The target is an ImmA/IrrE family metallo-endopeptidase from Helcococcus.

Target sequence: MKWIDEILVGLVESVSNNVYEILNELNIYYFAVDPDNSVLKGNLAVYNRIGGFECIYYSNDIVNKEYVLAHEIGHAVLHTEESEIFYNPLLNKSKMEREADYFATKLLYNDYKIEDGIETTQQLANKLGIKEDFIKFIIEK

Starting minibinder sequence: MTEEERVEIQRKESLATLRALVVYFEREGDEHMYRAAKKLTETLSGGEISDAKSLKIVADPIAQMVQ

Predicted structure:
């Protein structure tokens, strides 16, 4: 996904690869809510763009908060014509969700050095707290 | 009551809640939430958010977090 790589390079060079620094620079607000909060509609997170206000609601019981936030930043910068995008890792294979997962994985883990003792893609995925399917985004260049 | 009147009542109630939340987060020293509540107050005051669904999406979840 060459066009996403170009956006990632520009973002990291102008801001950083830290999701909280990116959110602050882009004026995207993020709120931890109860899993049953109606704003989530049963999903783990949602990105909203409403009248120039951009925000992320995420379930307060998520395991990899930085990944979820990076995924939602992906929607903010890649999918600018959408006003509401739900995240549920159990349900989707949509193009937009794959693009946001590519963005998040590369943002957080592009420079990750594989430690001694990690021998399989599943071991690496477990270490990083992401789906095994996404390991190819940082191995296959 | 018209839908426009209902939305305006909701907007005023959301603004009152957000103003209280600005004071609350300032006192708690929660800079992130303070900035969010301030930005929402500005956005609602300016009329950029003018329908009941959008007001609910933006204001209600934040108000619930202080309970």
């Amino acid at each position: 996904m060459k066009w996403i790589d170009e956006i990632l390079v520009g973002l990291v060079e102008s801001v950083s690869n830290n999701v909280y620094e990116i959110l602050n620079e882009l004026n995207i607000y993020y709120f931890a809510v109860d899993p049953d909060n109606s704003v989530l509609k049963g999903n783990l997170a949602v990105y909203n763009r409403i009248g120039g206000f951009e925000c992320i609601y995420y379930s307060n019981d998520i395991v990899n908060k930085e990944y979820v936030l990076a995924h939602e930043i992906g929607h903010a910068v890649l999918h600018t014509e959408e006003s509401e995008i739900f995240y549920n890792p159990l349900l989707n294979k949509s193009k937009m969700e794959r693009e946001a997962d590519y963005f998040a994985t590369k943002l957080l883990y592009n420079d990750y050095k594989i430690e001694d003792g990690i021998e399989t893609t599943q071991q690496l995925a477990n270490k990083l707290g992401i789906k095994e399917d996404f390991i190819k985004f940082i191995i296959e260049k | 009551m018209t839908e426009e009147e209902r939305v305006e009542i909701q907007r005023k109630e959301s603004l009152a809640t957000l103003r209280a939340l600005v004071v609350y987060f300032e006192r708690e020293g929660d800079e992130h939430m303070y900035r969010a509540a301030k930005k929402l107050t500005e956005t609602l005051s300016g009329g950029e958010i003018s329908d009941a669904k959008s007001l609910k999406i933006v204001a209600d979840p934040i108000a619930q977090m202080v309970q």

All structures and effects on binding described here came from computation, and none was measured in an experiment.

## Candidate 1: L40F/V58F

L40F/V58F was predicted to destabilize the complex greatly. In the starting design, binder L40 on helix 2 and V58 on helix 3 both rested against target F53, and V58 also touched target I50. With two phenylalanines, no reliable binding arrangement emerged. The rings may have crowded F53, though neither change was tried alone.

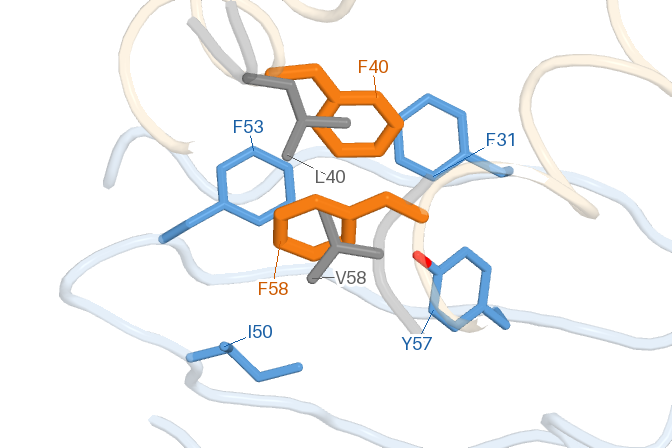
L40F/V58F near target F31, I50, F53 and Y57, with old side chains in gray, new ones in orange and target residues in blue. The close-ups each come from a single predicted structure, whose polar contacts are dashed; the discussion ignores those that don't recur across predictions.

## Candidate 2: L40K

L40K brought a large predicted loss, and the model could not place the binder with confidence. Leucine had offered target F53 a branched, nonpolar surface. Lysine probably suited that spot poorly because its charged tip is costly to shield from water.

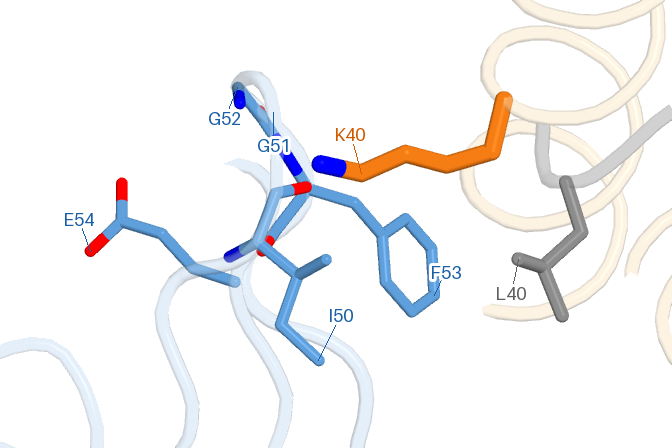
L40K, overlaid on the earlier design's pose, near target I50, G51, G52, F53 and E54.

## Candidate 3: H32N/K56I

H32N/K56I was predicted to stabilize the complex and became the running best. Binder H32, on helix 2, had lain against target Y29 and Y30 and hydrogen-bonded to the Y30 backbone, whereas asparagine only grazed Y29. Position 56, on helix 3, made no lasting contact as either residue.

Elsewhere, binder D51 and L55 replaced I49 and I57 against target I50, and binder T43 reached target G51. Binder K53 also ceased to sit near target K41, another positive charge. These rearrangements may explain the predicted gain, but neither change could be credited alone.

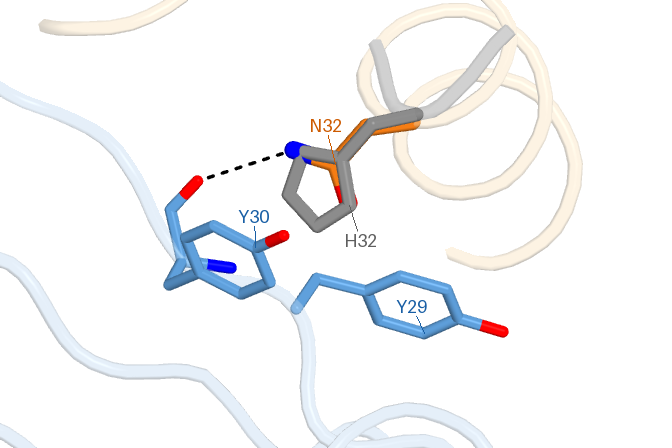
H32N beside target Y29 and Y30.

## Candidate 4: R35V/L40V

A large predicted loss followed R35V/L40V, with no dependable placement of the binder. On helix 2, R35 had hydrogen-bonded to target N27 and lain along target Y29, while L40 met target F53. Valine is shorter than both, has no side-chain hydrogen-bond donor and is less comfortable in a helix, so either change could have contributed.

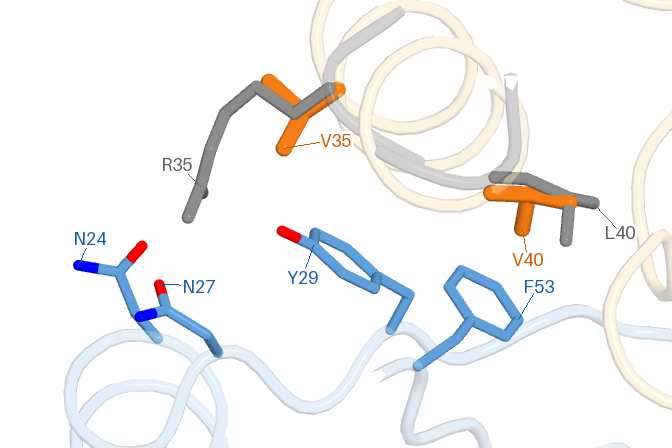
R35V/L40V, overlaid on the earlier design's pose, near target N24, N27, Y29 and F53.

## Candidate 5: A36F/T43E

A36F/T43E, both on helix 2, was predicted to destabilize the complex. Binder A36 had nestled against target Y29 and F31, and phenylalanine extended this to target F53 and C55. Glutamate kept threonine's contact with target F53 but lost target G51.

Meanwhile, binder K39 left target Y29, and binder D51 and S54 left target I50. The larger ring may have gained its contacts by displacing its neighbours, although the new charge beside F53 could also have been responsible.

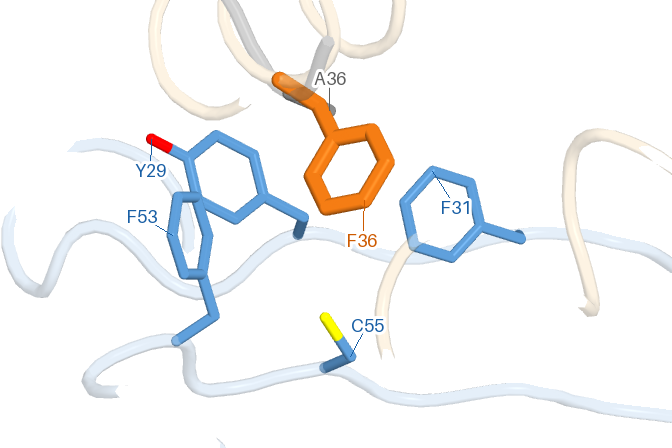
A36F among target Y29, F31, F53 and C55.

## Candidate 6: N32H/L55M

For N32H/L55M, the prediction was a large loss. Histidine recovered its packing against target Y29 and Y30 and its hydrogen bond to the Y30 backbone. On helix 3, however, binder L55 had bridged target I50 and F53, and methionine merely brushed target I50 and G51. Losing that nonpolar bridge was a plausible cause, though the two changes were not separated.

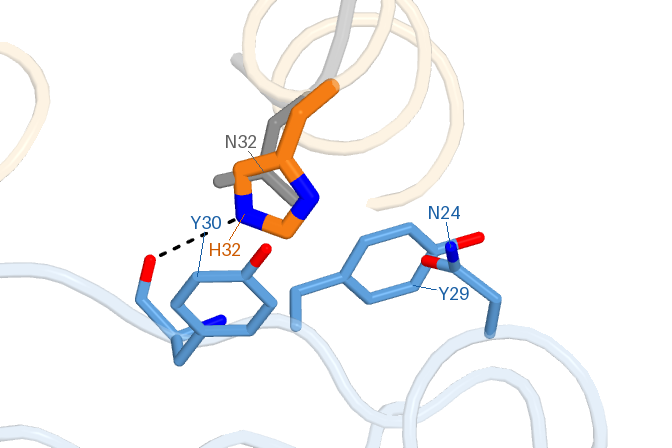
N32H near target N24, Y29 and Y30.

## Candidate 7: N32K/M33F

N32K/M33F was predicted to destabilize the complex severely, and its binding geometry was uncertain. Binder N32 had made little contact, but its helix 2 neighbour M33 had leaned on target F31. A rigid ring may have fitted there less well than flexible methionine, or the added charge at 32 may have interfered.

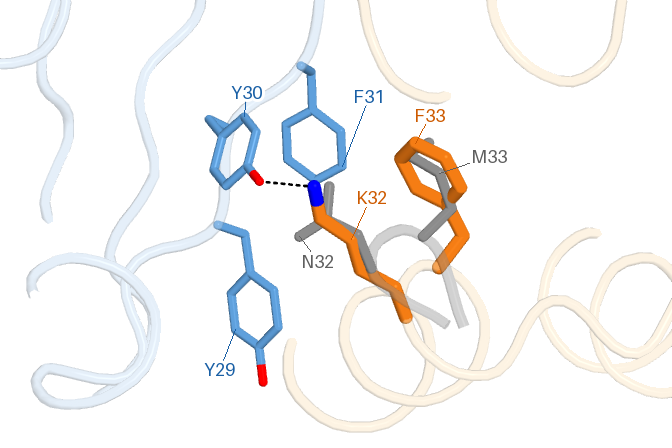
N32K/M33F beside target Y29, Y30 and F31.

## Candidate 8: R35H/D51H

R35H/D51H gave a predicted loss. At binder position 35, histidine lost arginine's hydrogen bond to target N27 and scarcely reached target Y29, probably because it is shorter. At binder position 51, histidine kept aspartate's contact with target I50 and added target G51. That extra contact either failed to compensate or was itself unfavorable.

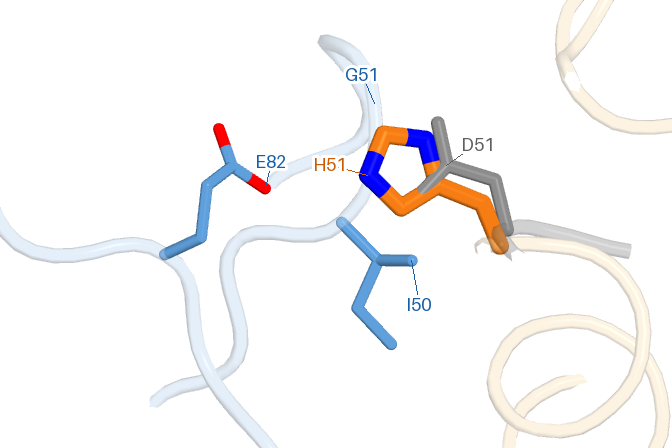
D51H near target I50, G51 and E82.

## Candidate 9: T43L

T43L left the predicted stability about the same, and it was not carried forward. Threonine had touched target G51 and F53, while leucine touched target G52 and F53, and the binder shifted.

Binder R35 gained a hydrogen bond to the backbone of target N24, binder A36 reached target F53, and binder I57 met target I50. In exchange, binder D51, S54 and L55 all left I50. The gains and losses apparently cancelled.

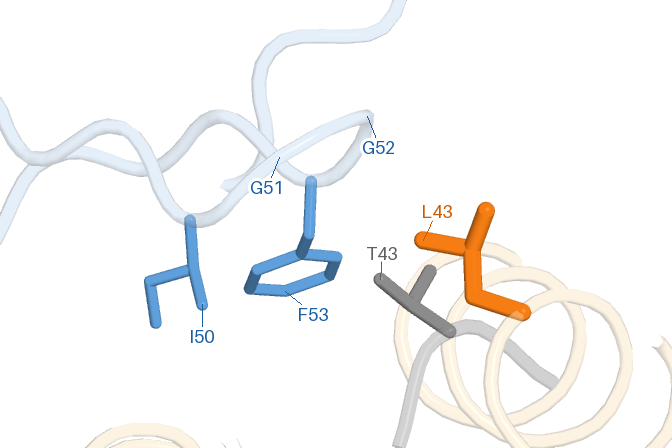
T43L beside target I50, G51, G52 and F53.

## Candidate 10: P61V

P61V produced a large predicted gain and joined H32N/K56I in the running best. Proline, on helix 3, had touched target V39 and Y57, and valine kept only Y57. Binder V58 traded target I50 for target F31 and lost a backbone hydrogen bond to target Y57. Binder R35 gained a hydrogen bond to the backbone of target N24, while binder T43 left target G51.

These exchanges did not obviously explain so large an effect. Proline lacks the backbone NH that helical hydrogen bonding needs, so replacing it may have let helix 3 settle better against the target's aromatic residues.

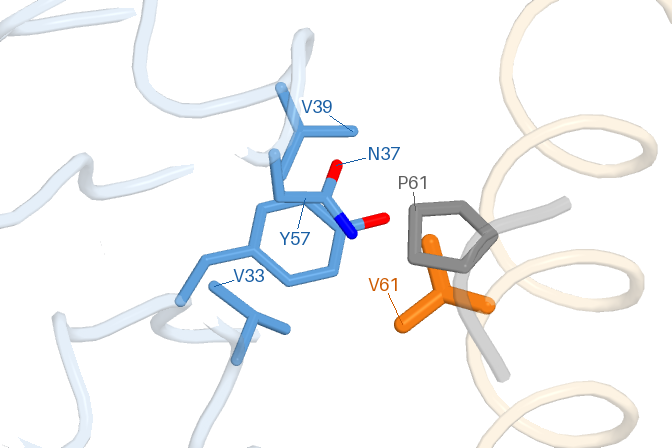
P61V near target V33, N37, V39 and Y57.

## Candidate 11: L55I

L55I was predicted to destabilize the complex substantially. Isoleucine touched target I50 and F53 just as leucine had, and the only contact lost was between binder T43 and target F53. The contacts therefore explained little. Isoleucine branches closer to the backbone, which may have disturbed the helix or the close fit, despite its equal size.

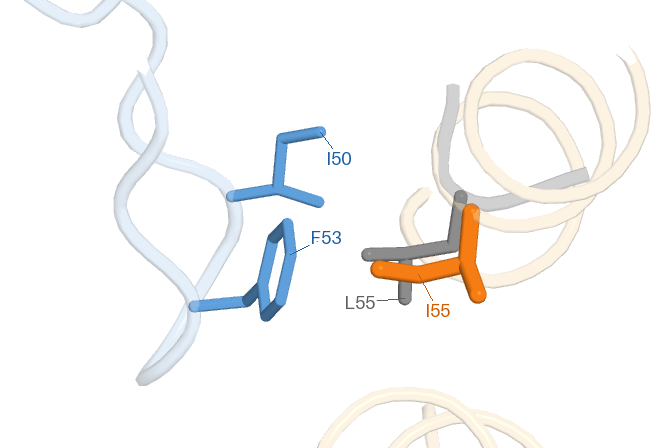
L55I beside target I50 and F53.

## Candidate 12: D51Y

The result of D51Y was a predicted loss. Tyrosine preserved aspartate's contact with target I50 and also reached target G51, as histidine had in candidate 8. Both ring-bearing candidates fell behind, suggesting that a ring fitted poorly beside this target loop, although the contacts showed no clear cause.

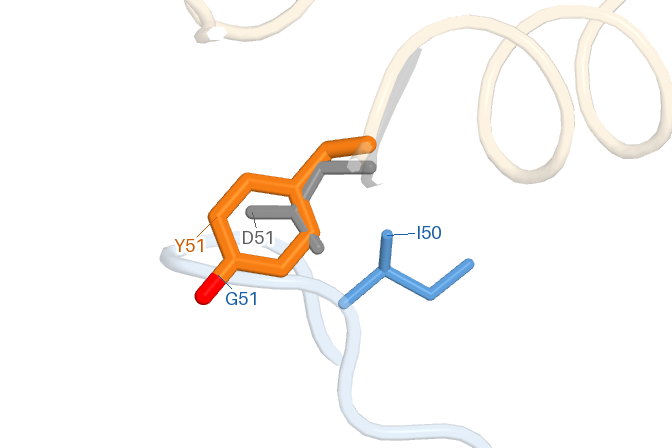
D51Y beside target I50 and G51.

## Candidate 13: A36Y/T43W

With A36Y/T43W came a large predicted loss, and no trustworthy model of the complex. Binder A36 had sat against target Y29 and F31, and binder T43 against target F53. Two bulky rings on this face of helix 2 probably held it away from the target. As in candidate 5, the two positions changed together, so their effects could not be distinguished.

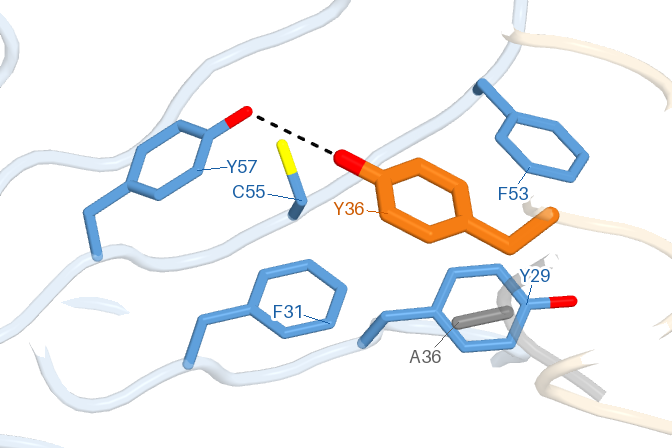
A36Y among target Y29, F31, F53, C55 and Y57.

## Candidate 14: S50D/D51L

S50D/D51L was predicted to stabilize the complex, and both changes entered the running best. Binder position 50 had no persistent target contact before or after. At binder position 51, leucine replaced aspartate against target I50, pairing two aliphatic side chains. Binder R35 also gained packing against target N24, while binder T43 left target F53.

The nonpolar match was an attractive explanation, but aspartate near the beginning of helix 3 could also have steadied the helix.

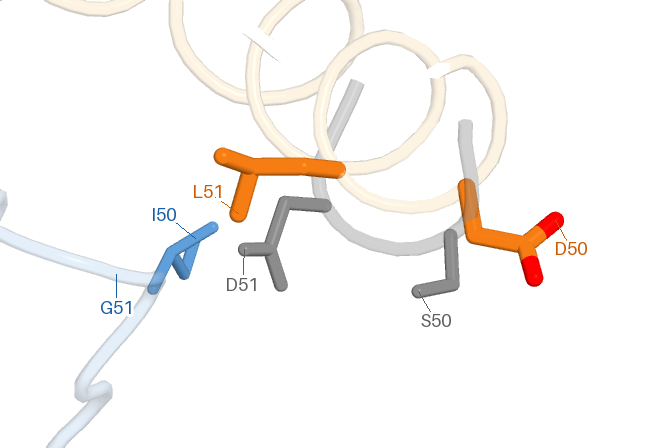
S50D/D51L near target I50 and G51.

## Candidate 15: D60E

D60E made essentially no difference to the predicted stability and was not kept. Neither side chain at this helix 3 position maintained contact with the target. Lengthening it while preserving its charge presumably left the interface undisturbed.

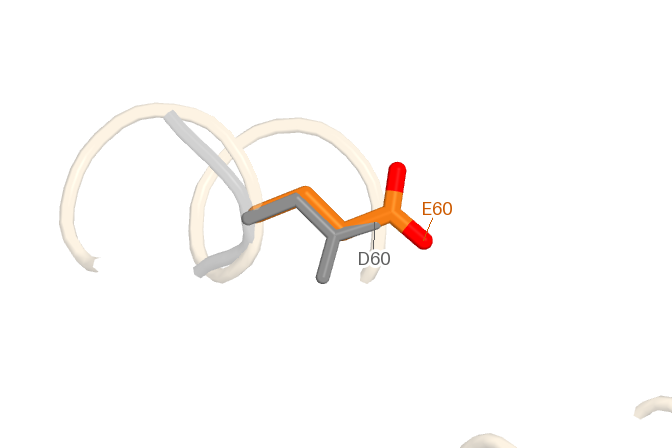
D60E, with no target residue close enough to be drawn.

## Candidate 16: R35F/L55W

R35F/L55W was predicted to destabilize the complex sharply, leaving the binder's position unresolved. Binder R35 had hydrogen-bonded to target N24 and N27, including the N24 backbone, and packed against target N24 and Y29. Phenylalanine could supply none of those hydrogen bonds. Tryptophan, meanwhile, may have been too large for the place binder L55 occupied against target I50 and F53.

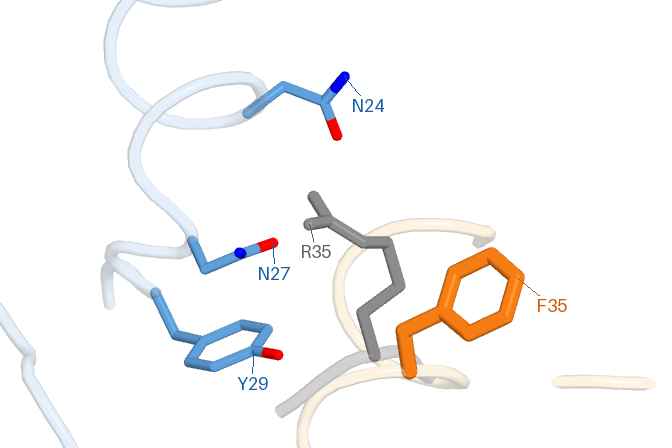
R35F near target N24, N27 and Y29.

## What the predictions favored

Candidate 14 was the best overall. It carried H32N/S50D/D51L/K56I/P61V, with a confidently modelled interface and a large predicted gain over the start.

Final sequence: MTEEERVEIQRKESLATLRALVVYFEREGDENMYRAAKKLTETLSGGEIDLAKSLIIVADVIAQMVQ

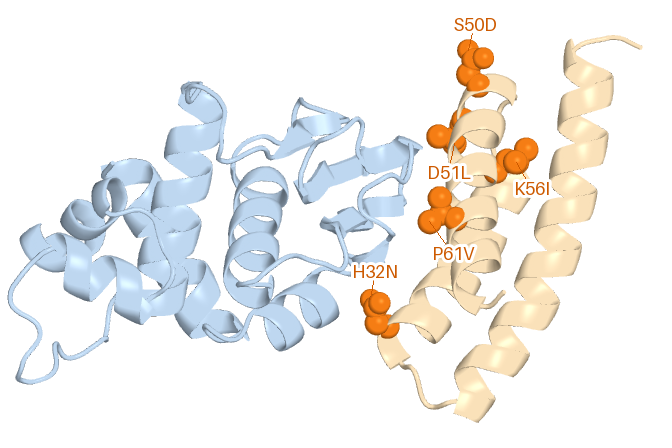
The final complex, with the target in pale blue, the binder in pale orange and side chains differing from the start as orange spheres.

The predictions favored modest nonpolar side chains covering target Y29, F31, I50, F53 and Y57. On binder helix 2, M33 met F31, the small A36 fitted against Y29 and F31, L40 met F53, and K39 lay along Y29 and F53. On helix 3, L51 and S54 touched I50, L55 bridged I50 and F53, V58 bridged F31 and F53, V61 met Y57, and I62 and M65 met F31.

At the polar edge, the favored design used the long, hydrogen-bonding R35 to reach target N24 and N27, while binder N32 bonded to the backbone of target Y30. Every candidate replacing R35 was a predicted loss, though each carried a second change.

Single changes gave the clearest guidance. The predictions favored valine over proline at binder position 61 and leucine over isoleucine at 55, and they disfavored lysine at 40 and tyrosine at 51. Leucine at 43 and glutamate at 60 were tolerated. More broadly, they argued against adding aromatic bulk to the binding face, even where it touched more of the target.